# Design review: a minibinder for an Acinetobacter phage protein

The site on this Acinetobacter bacteriophage protein poses a mixed chemical problem: a binder must cover exposed aromatic rings and a stretch of strand while accommodating the basic side chains around them. Structures and outcomes here are computed predictions, and none comes from an assay.

Target sequence: MSKLVQILLTKQLTVNLGRDDQGEVKTVVLEAGIQEVEQEIAEHWFVKAHSQEITTSDASSHALQVELDTANAAIKSLTAQSTAADAKIAELEKAGKAKDKEIADLKVQLTKAQQSTAPDAKVK

Starting binder, 92 residues: SNAEAVAEALERGGPLAYDYARPPSEEEEREARRAFRRIRRIYRSLSPRTRRRALAELRVIARVGGEEGATLEDFVFSLFQTLRQYAAAEAQ

Co-folded model of the target and the binder:
């Protein structure tokens, strides 16, 4: 297992890694900026020629960007969950109001049936 | 120095004199000479300003390649890529 090493590249590089078993040139493209690469790649002379020393400020800025990306993803997920929860709550409130109305209607029907039985017997 | 040798070859022509980790084979030298002719054509097509910028970077590449023992093939590959980037930037 190769060890990952943090590097800071001044520009995009295409690194020649030699030839594979088929004789084809093997390459990898590295982007500008801070990134983690296998130690073999970090030690390549061409990568070293374009690598800059990572300052505490550079490392802090990179770490903060990673944290920001993570936080934004979490906010998006939580916002979706909140919206879904709000919709479910609204659905349940509507259902509850419908049940309350049904109960009220049944109580009126029950009262009417009791009054018709009892009051009619009296009235007359 | 390798940096001066590269600069001289690019400006005045002639063979690329470079101190490699191992002696190149005849085939490697032949391919490198063909590639270097293309590299020099690109270099000469650049404006004087772009040539100065490219040469500054190529000097660093040549120095580090020599210190780290780059193979001829890898070195030529790196020079070609670098000059193509400068040419592409100038065309924009």

The binder initially meets the site with helices 3 and 4 and the loop between them. They cover the target's helical W45, F46, A49 and H50, reach its strand residues T14, N16 and T27, and pair with its K11, R19 and K48. Each round alters the working design, the best so far.

Round 1. The change is E to W at position 68, in helix 3, where glutamate lies against target W45 and forms a salt bridge with K48. The predicted outcome is a decline in binding. No reliable pose emerges; the lost charge pair or the added bulk may be responsible.

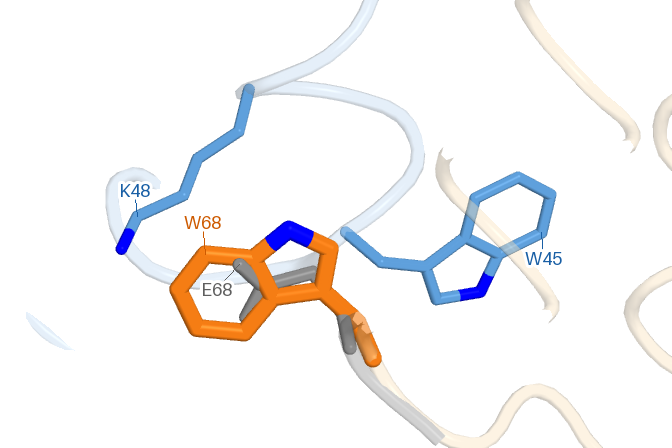
E to W at position 68 near target W45 and K48, with the old side chain gray, the new one orange and target residues blue. The close-ups each come from a single predicted structure, whose polar contacts are dashed; only those that persist from model to model count as bonds in the text.

Round 2. A to F at position 70 alters a loop contact with target W45, and F to L at position 77 alters a helix 4 contact with target T14, N16 and T27. This binder is predicted to be far weaker than the working design. Its placement is uncertain, perhaps through crowding at W45 or poorer coverage of the strands.

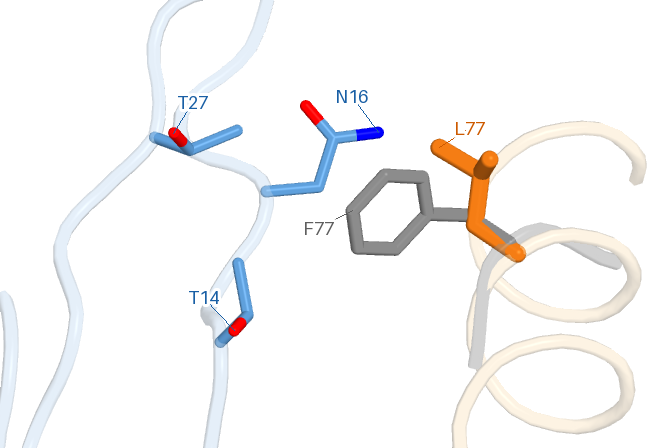
F to L at position 77, laid onto the earlier pose, with target T14, N16 and T27.

Round 3. E to S at position 73 replaces helix 4's salt bridge partner for target R19, while F to I at position 77 replaces the ring on the strands. In the model, the pair appears to compromise binding. No dependable pose results, and either the missing charge or the missing flat ring could explain it.

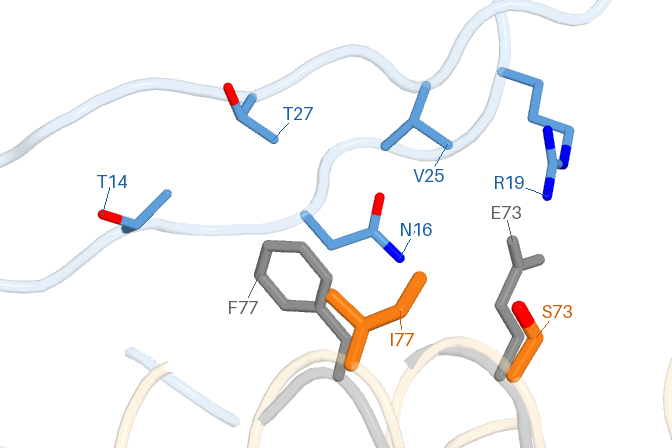
F to I at position 77 and E to S at position 73, with target T14, N16, R19, V25 and T27.

Round 4. F to Y at position 77 adds a hydroxyl to that ring. Q to Y at position 85 replaces a helix 4 residue that hydrogen-bonds to target K11 and the Q12 backbone. The prediction marks the pair as affinity-reducing. The pose is unresolved; tyrosine may fit poorly at either position.

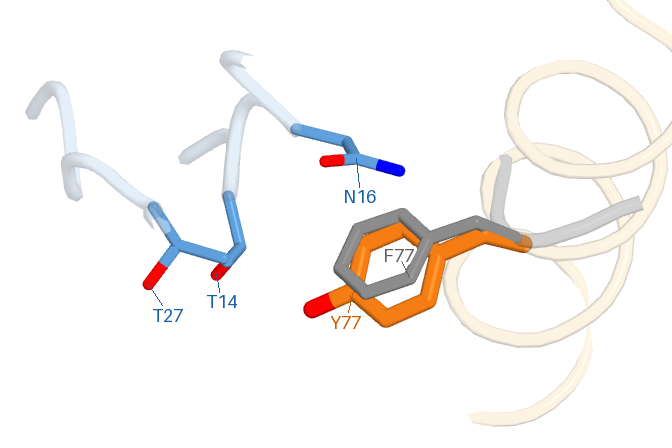
F to Y at position 77, with target T14, N16 and T27.

Round 5. E to D at position 73 shortens the acid paired with target R19. Against the working design, this raises predicted affinity. The salt bridge persists, and binder F77 now also reaches target V25, so the shorter link may seat helix 4 better on the strands. D73 is carried forward.

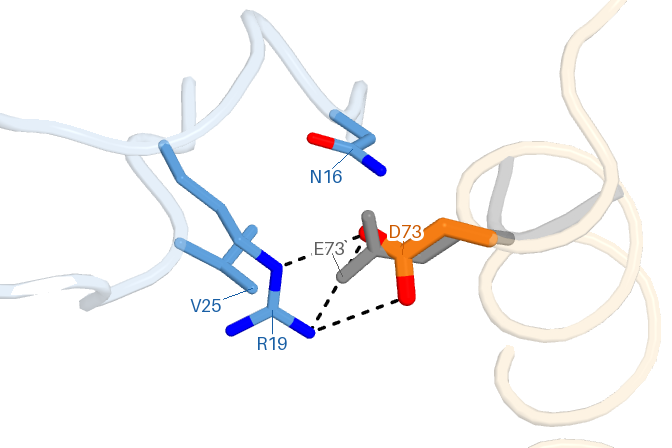
E to D at position 73, with target N16, R19 and V25.

Round 6. G to D at position 13, in a loop, and A to V at position 54, in helix 3, replace residues without lasting target contacts. Calculations indicate that the pair is about neutral toward complex formation. Neither new residue engages the target, which probably explains the result, and neither is kept.

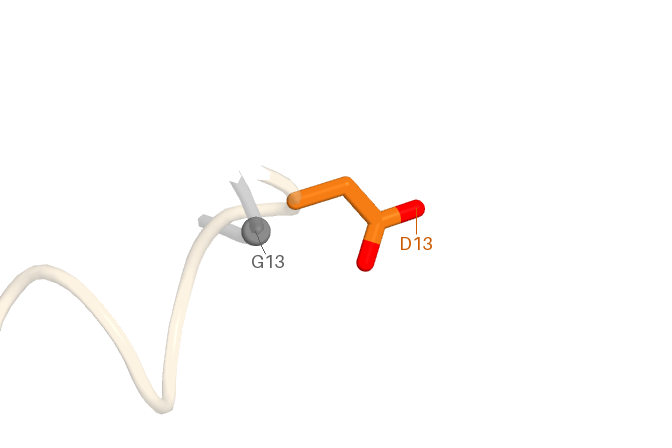
G to D at position 13, with no target residue near enough to draw.

Round 7. Helix 4 receives F to L at position 75, which grazes target W45, and S to D at position 78, which nestles against target W45 and F46. The outcome is a steep decline in predicted binding. No convincing pose remains. Burying a carboxylate against aromatic rings is plausibly costly, though leucine may contribute.

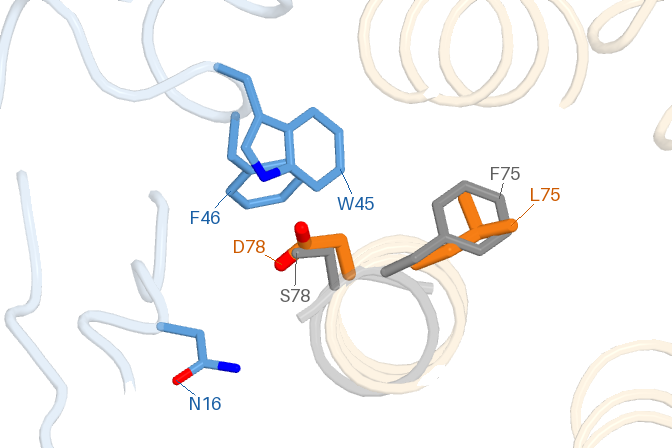
S to D at position 78 and F to L at position 75, with target N16, W45 and F46.

Round 8. D to E at position 73 restores the longer partner for target R19, and F to W at position 75 enlarges the ring at the edge of target W45. The variant is modelled as a much weaker binder. The salt bridge survives and binder W75 still only brushes the target. Binder Q81 gains contacts with target F46 and the T14 backbone, but binder D74 loses N16 and F77 loses V25, suggesting that helix 4 shifts unfavorably.

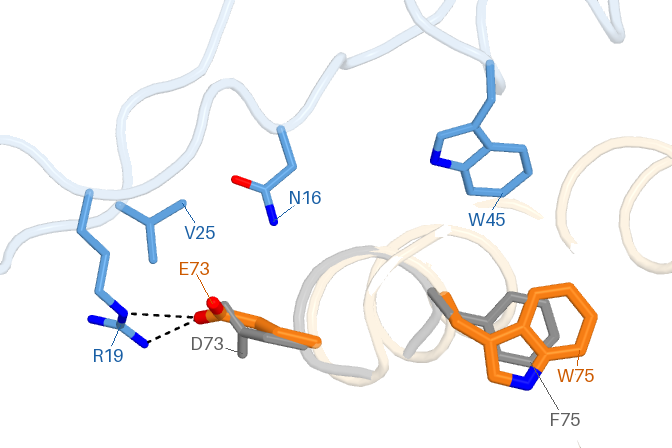
D to E at position 73 and F to W at position 75, with target N16, R19, V25 and W45.

Round 9. F to N at position 75 puts a small polar residue in place of the ring skimming target W45. This appears to compromise predicted binding. The contact stays marginal and does not explain the loss; phenylalanine may support the binder's own fold.

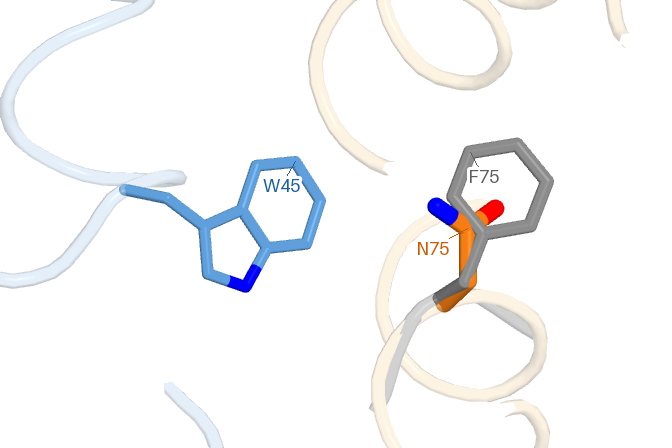
F to N at position 75, with target W45.

Round 10. E to Y at position 57 replaces a helix 3 acid that pairs with target K11 and hydrogen-bonds to H50. D to R at position 73 reverses the charge facing target R19. The computed verdict is strongly affinity-reducing. The binder cannot be placed reliably, consistent with removing both salt bridges and setting arginine against arginine.

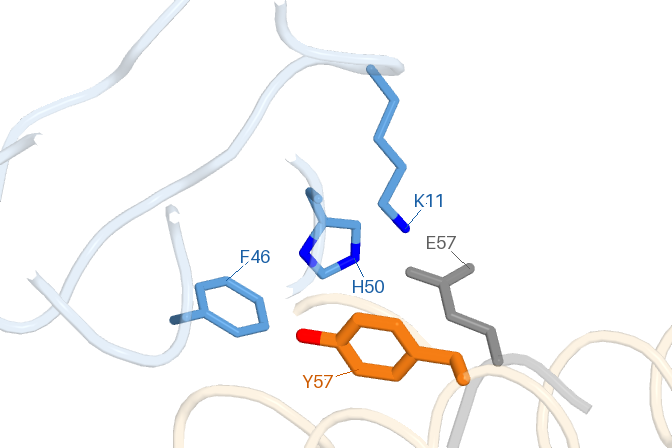
E to Y at position 57, laid onto the earlier pose, with target K11, F46 and H50.

Round 11. E to K at position 57 reverses the charge facing target K11, and Q to D at position 81 replaces a helix 4 contact with target T14. Together they sharply lower predicted affinity. No pose is well supported. Repulsion between lysines is a likely factor, although the aspartate's share is unknown.

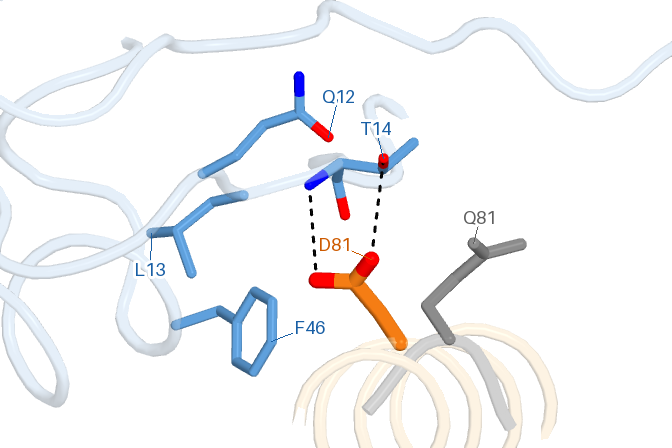
Q to D at position 81, with target Q12, L13, T14 and F46.

Round 12. E to Y at position 57, the partner of target K11 and H50, now accompanies T to D at position 82, which lightly contacts target K11 and F46 from helix 4. Calculations indicate that this strongly disfavors complex formation. The pose is again indeterminate, and an acid at 82 apparently cannot substitute for the one at 57.

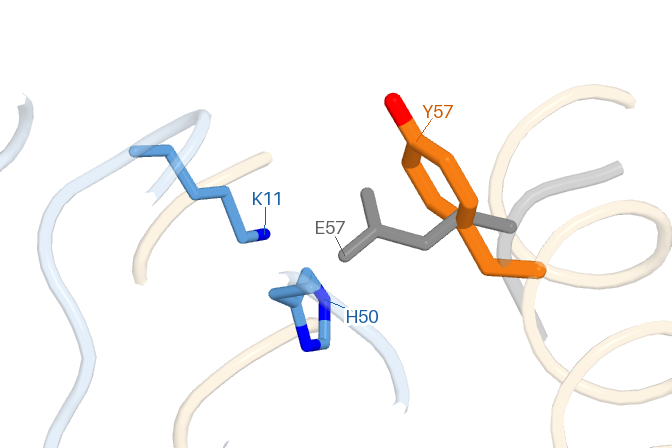
E to Y at position 57, laid onto the earlier pose, with target K11 and H50.

Round 13. D to E at position 73 lengthens the partner of target R19, and Q to F at position 85 replaces the amide bonded to target K11 and Q12. Predicted binding declines greatly. No stable placement is found. This undoes round 5, and phenylalanine cannot supply glutamine's hydrogen bonds, so both changes may contribute.

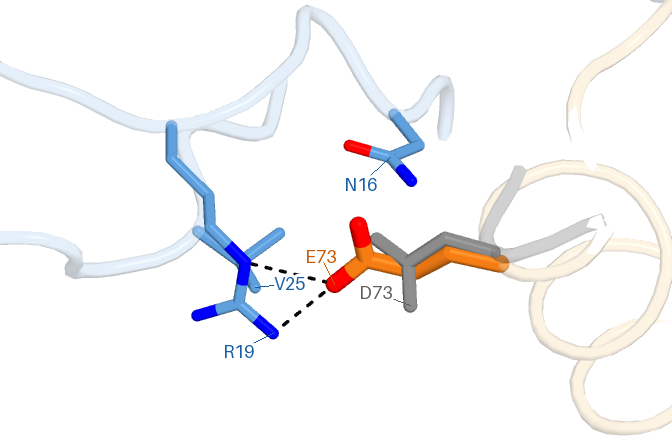
D to E at position 73, with target N16, R19 and V25.

Round 14. V to M at position 60 lengthens a helix 3 residue that just reaches target A49. F to E at position 80 replaces a helix 4 residue with no persistent target contact. This binder is predicted to be stronger than the working design. M60 rests against target A49 and H50, while binder V64 loses target W45. Methionine's reach is a plausible reason, but E80, still out of contact, could act indirectly. Both are carried forward.

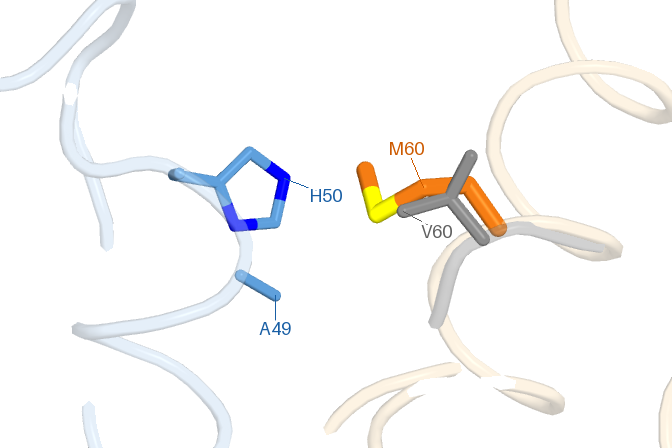
V to M at position 60, with target A49 and H50.

Round 15. A to Y at position 70 enlarges the loop residue against target W45. D to M at position 74 replaces a helix 4 acid that contacts target N16 and hydrogen-bonds to H44 and W45. In the model, the pair appears to compromise binding severely. No trustworthy pose emerges; lost hydrogen bonds and crowding are both possible causes.

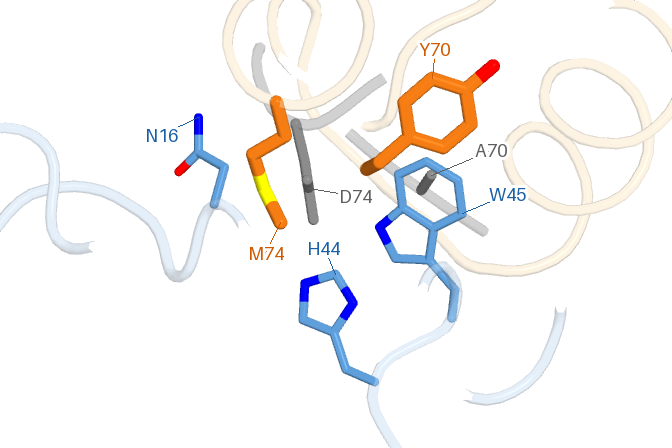
D to M at position 74 and A to Y at position 70, with target N16, H44 and W45.

Round 16. G to A at position 65 adds a methyl where helix 3 grazes target W45, and S to T at position 78 adds another against target W45 and F46. The prediction marks this as strongly affinity-reducing. A65 now lies against W45 and T78 retains both rings, but binder I61 loses target H50. The added bulk may push the helices out of position.

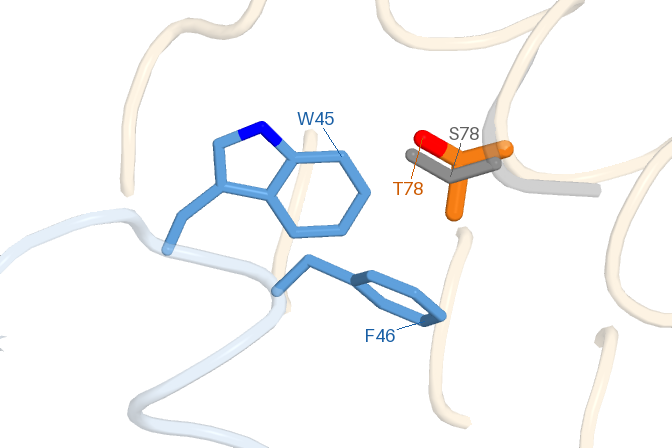
S to T at position 78, with target W45 and F46.

Round 17. I to T at position 61 shrinks a helix 3 residue touching target W45, F46 and H50. E to A at position 68 removes the acid paired with target K48. Relative to the working design, predicted affinity falls. Both new residues still touch W45, but T61 misses H50, the K48 bridge is gone, and binder M60 loses target A49. These losses probably add up.

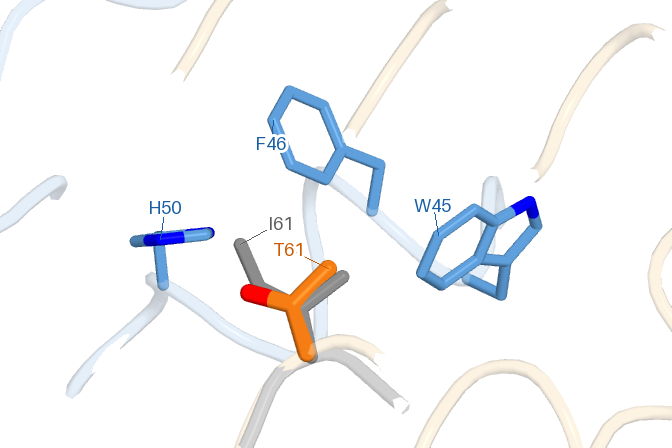
I to T at position 61, with target W45, F46 and H50.

Round 18. I to E at position 61 puts an acid where isoleucine meets target W45, F46 and H50, alongside G to A at position 65, bordering W45. Calculations indicate that the pair favors complex formation. E61 leaves W45 but keeps F46 and H50, adding a salt bridge to K11 and a hydrogen bond to H50. Binder V64 and A65 cover W45, and T82 hydrogen-bonds to K11. Binder E57 trades its H50 hydrogen bond for a packing contact, and M60 loses H50.

Glutamate seems to suit this boundary between rings and charge, though neither change is isolated. Since A65 is tolerated here, threonine becomes the likelier problem in round 16. E61 and A65 are carried forward.

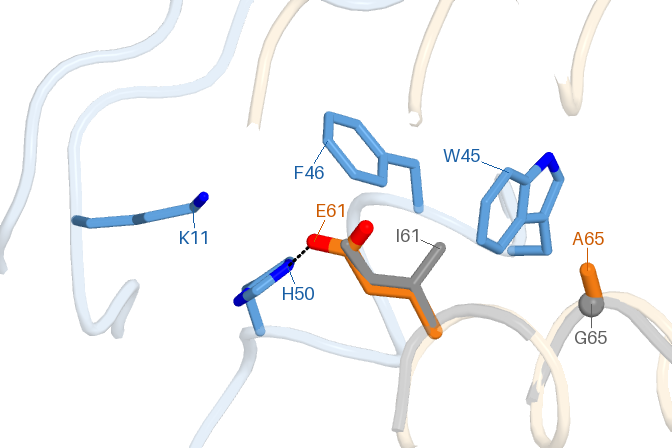
I to E at position 61 and G to A at position 65, with target K11, W45, F46 and H50.

Round 19. E to R at position 61 reverses the charge on the residue engaging target K11, F46 and H50. The predicted outcome is a large decline in binding. No credible pose remains, probably because the longer, positive side chain repels K11 and fits poorly beside H50.

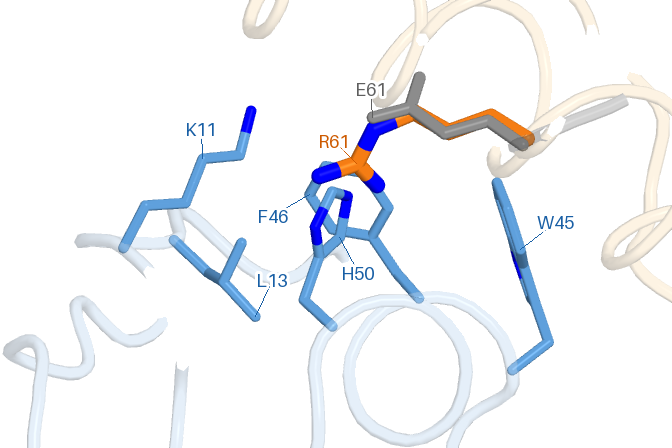
E to R at position 61, laid onto the earlier pose, with target K11, L13, W45, F46 and H50.

The best design is that of round 18, carrying M60, E61, A65, D73 and E80. It is predicted to bind far better than the start, with a confidently modelled interface in which binder E31, in helix 2, also pairs with target R19.

Final binder: SNAEAVAEALERGGPLAYDYARPPSEEEEREARRAFRRIRRIYRSLSPRTRRRALAELRMEARVAGEEGATLDDFVFSLEQTLRQYAAAEAQ

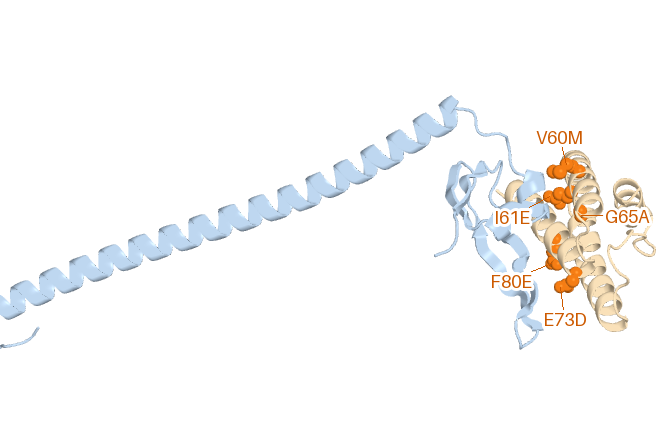
The final complex, with the target pale blue, the binder pale orange and side chains that differ from the start as orange spheres.

The predictions favor a close cover over the target's aromatic rings, surrounded by acids. Binder V64, A65, A70 and S78 fit around target W45, with F75 alongside and M60 reaching A49. Binder E57 and E61 meet target K11 and H50, E68 meets K48, and position 73 meets R19, preferably as aspartate. Binder F77 spans the strands, while D74 and Q85 supply hydrogen bonds.

The predictions disfavor positive charge at binder positions 57, 61 and 73, aromatic residues at 57, 68, 70 and 85, anything larger than serine at 78, and replacing F75 or F77. Most of these warnings rest on paired changes; the directly isolated ones are tryptophan at 68, asparagine at 75 and arginine at 61.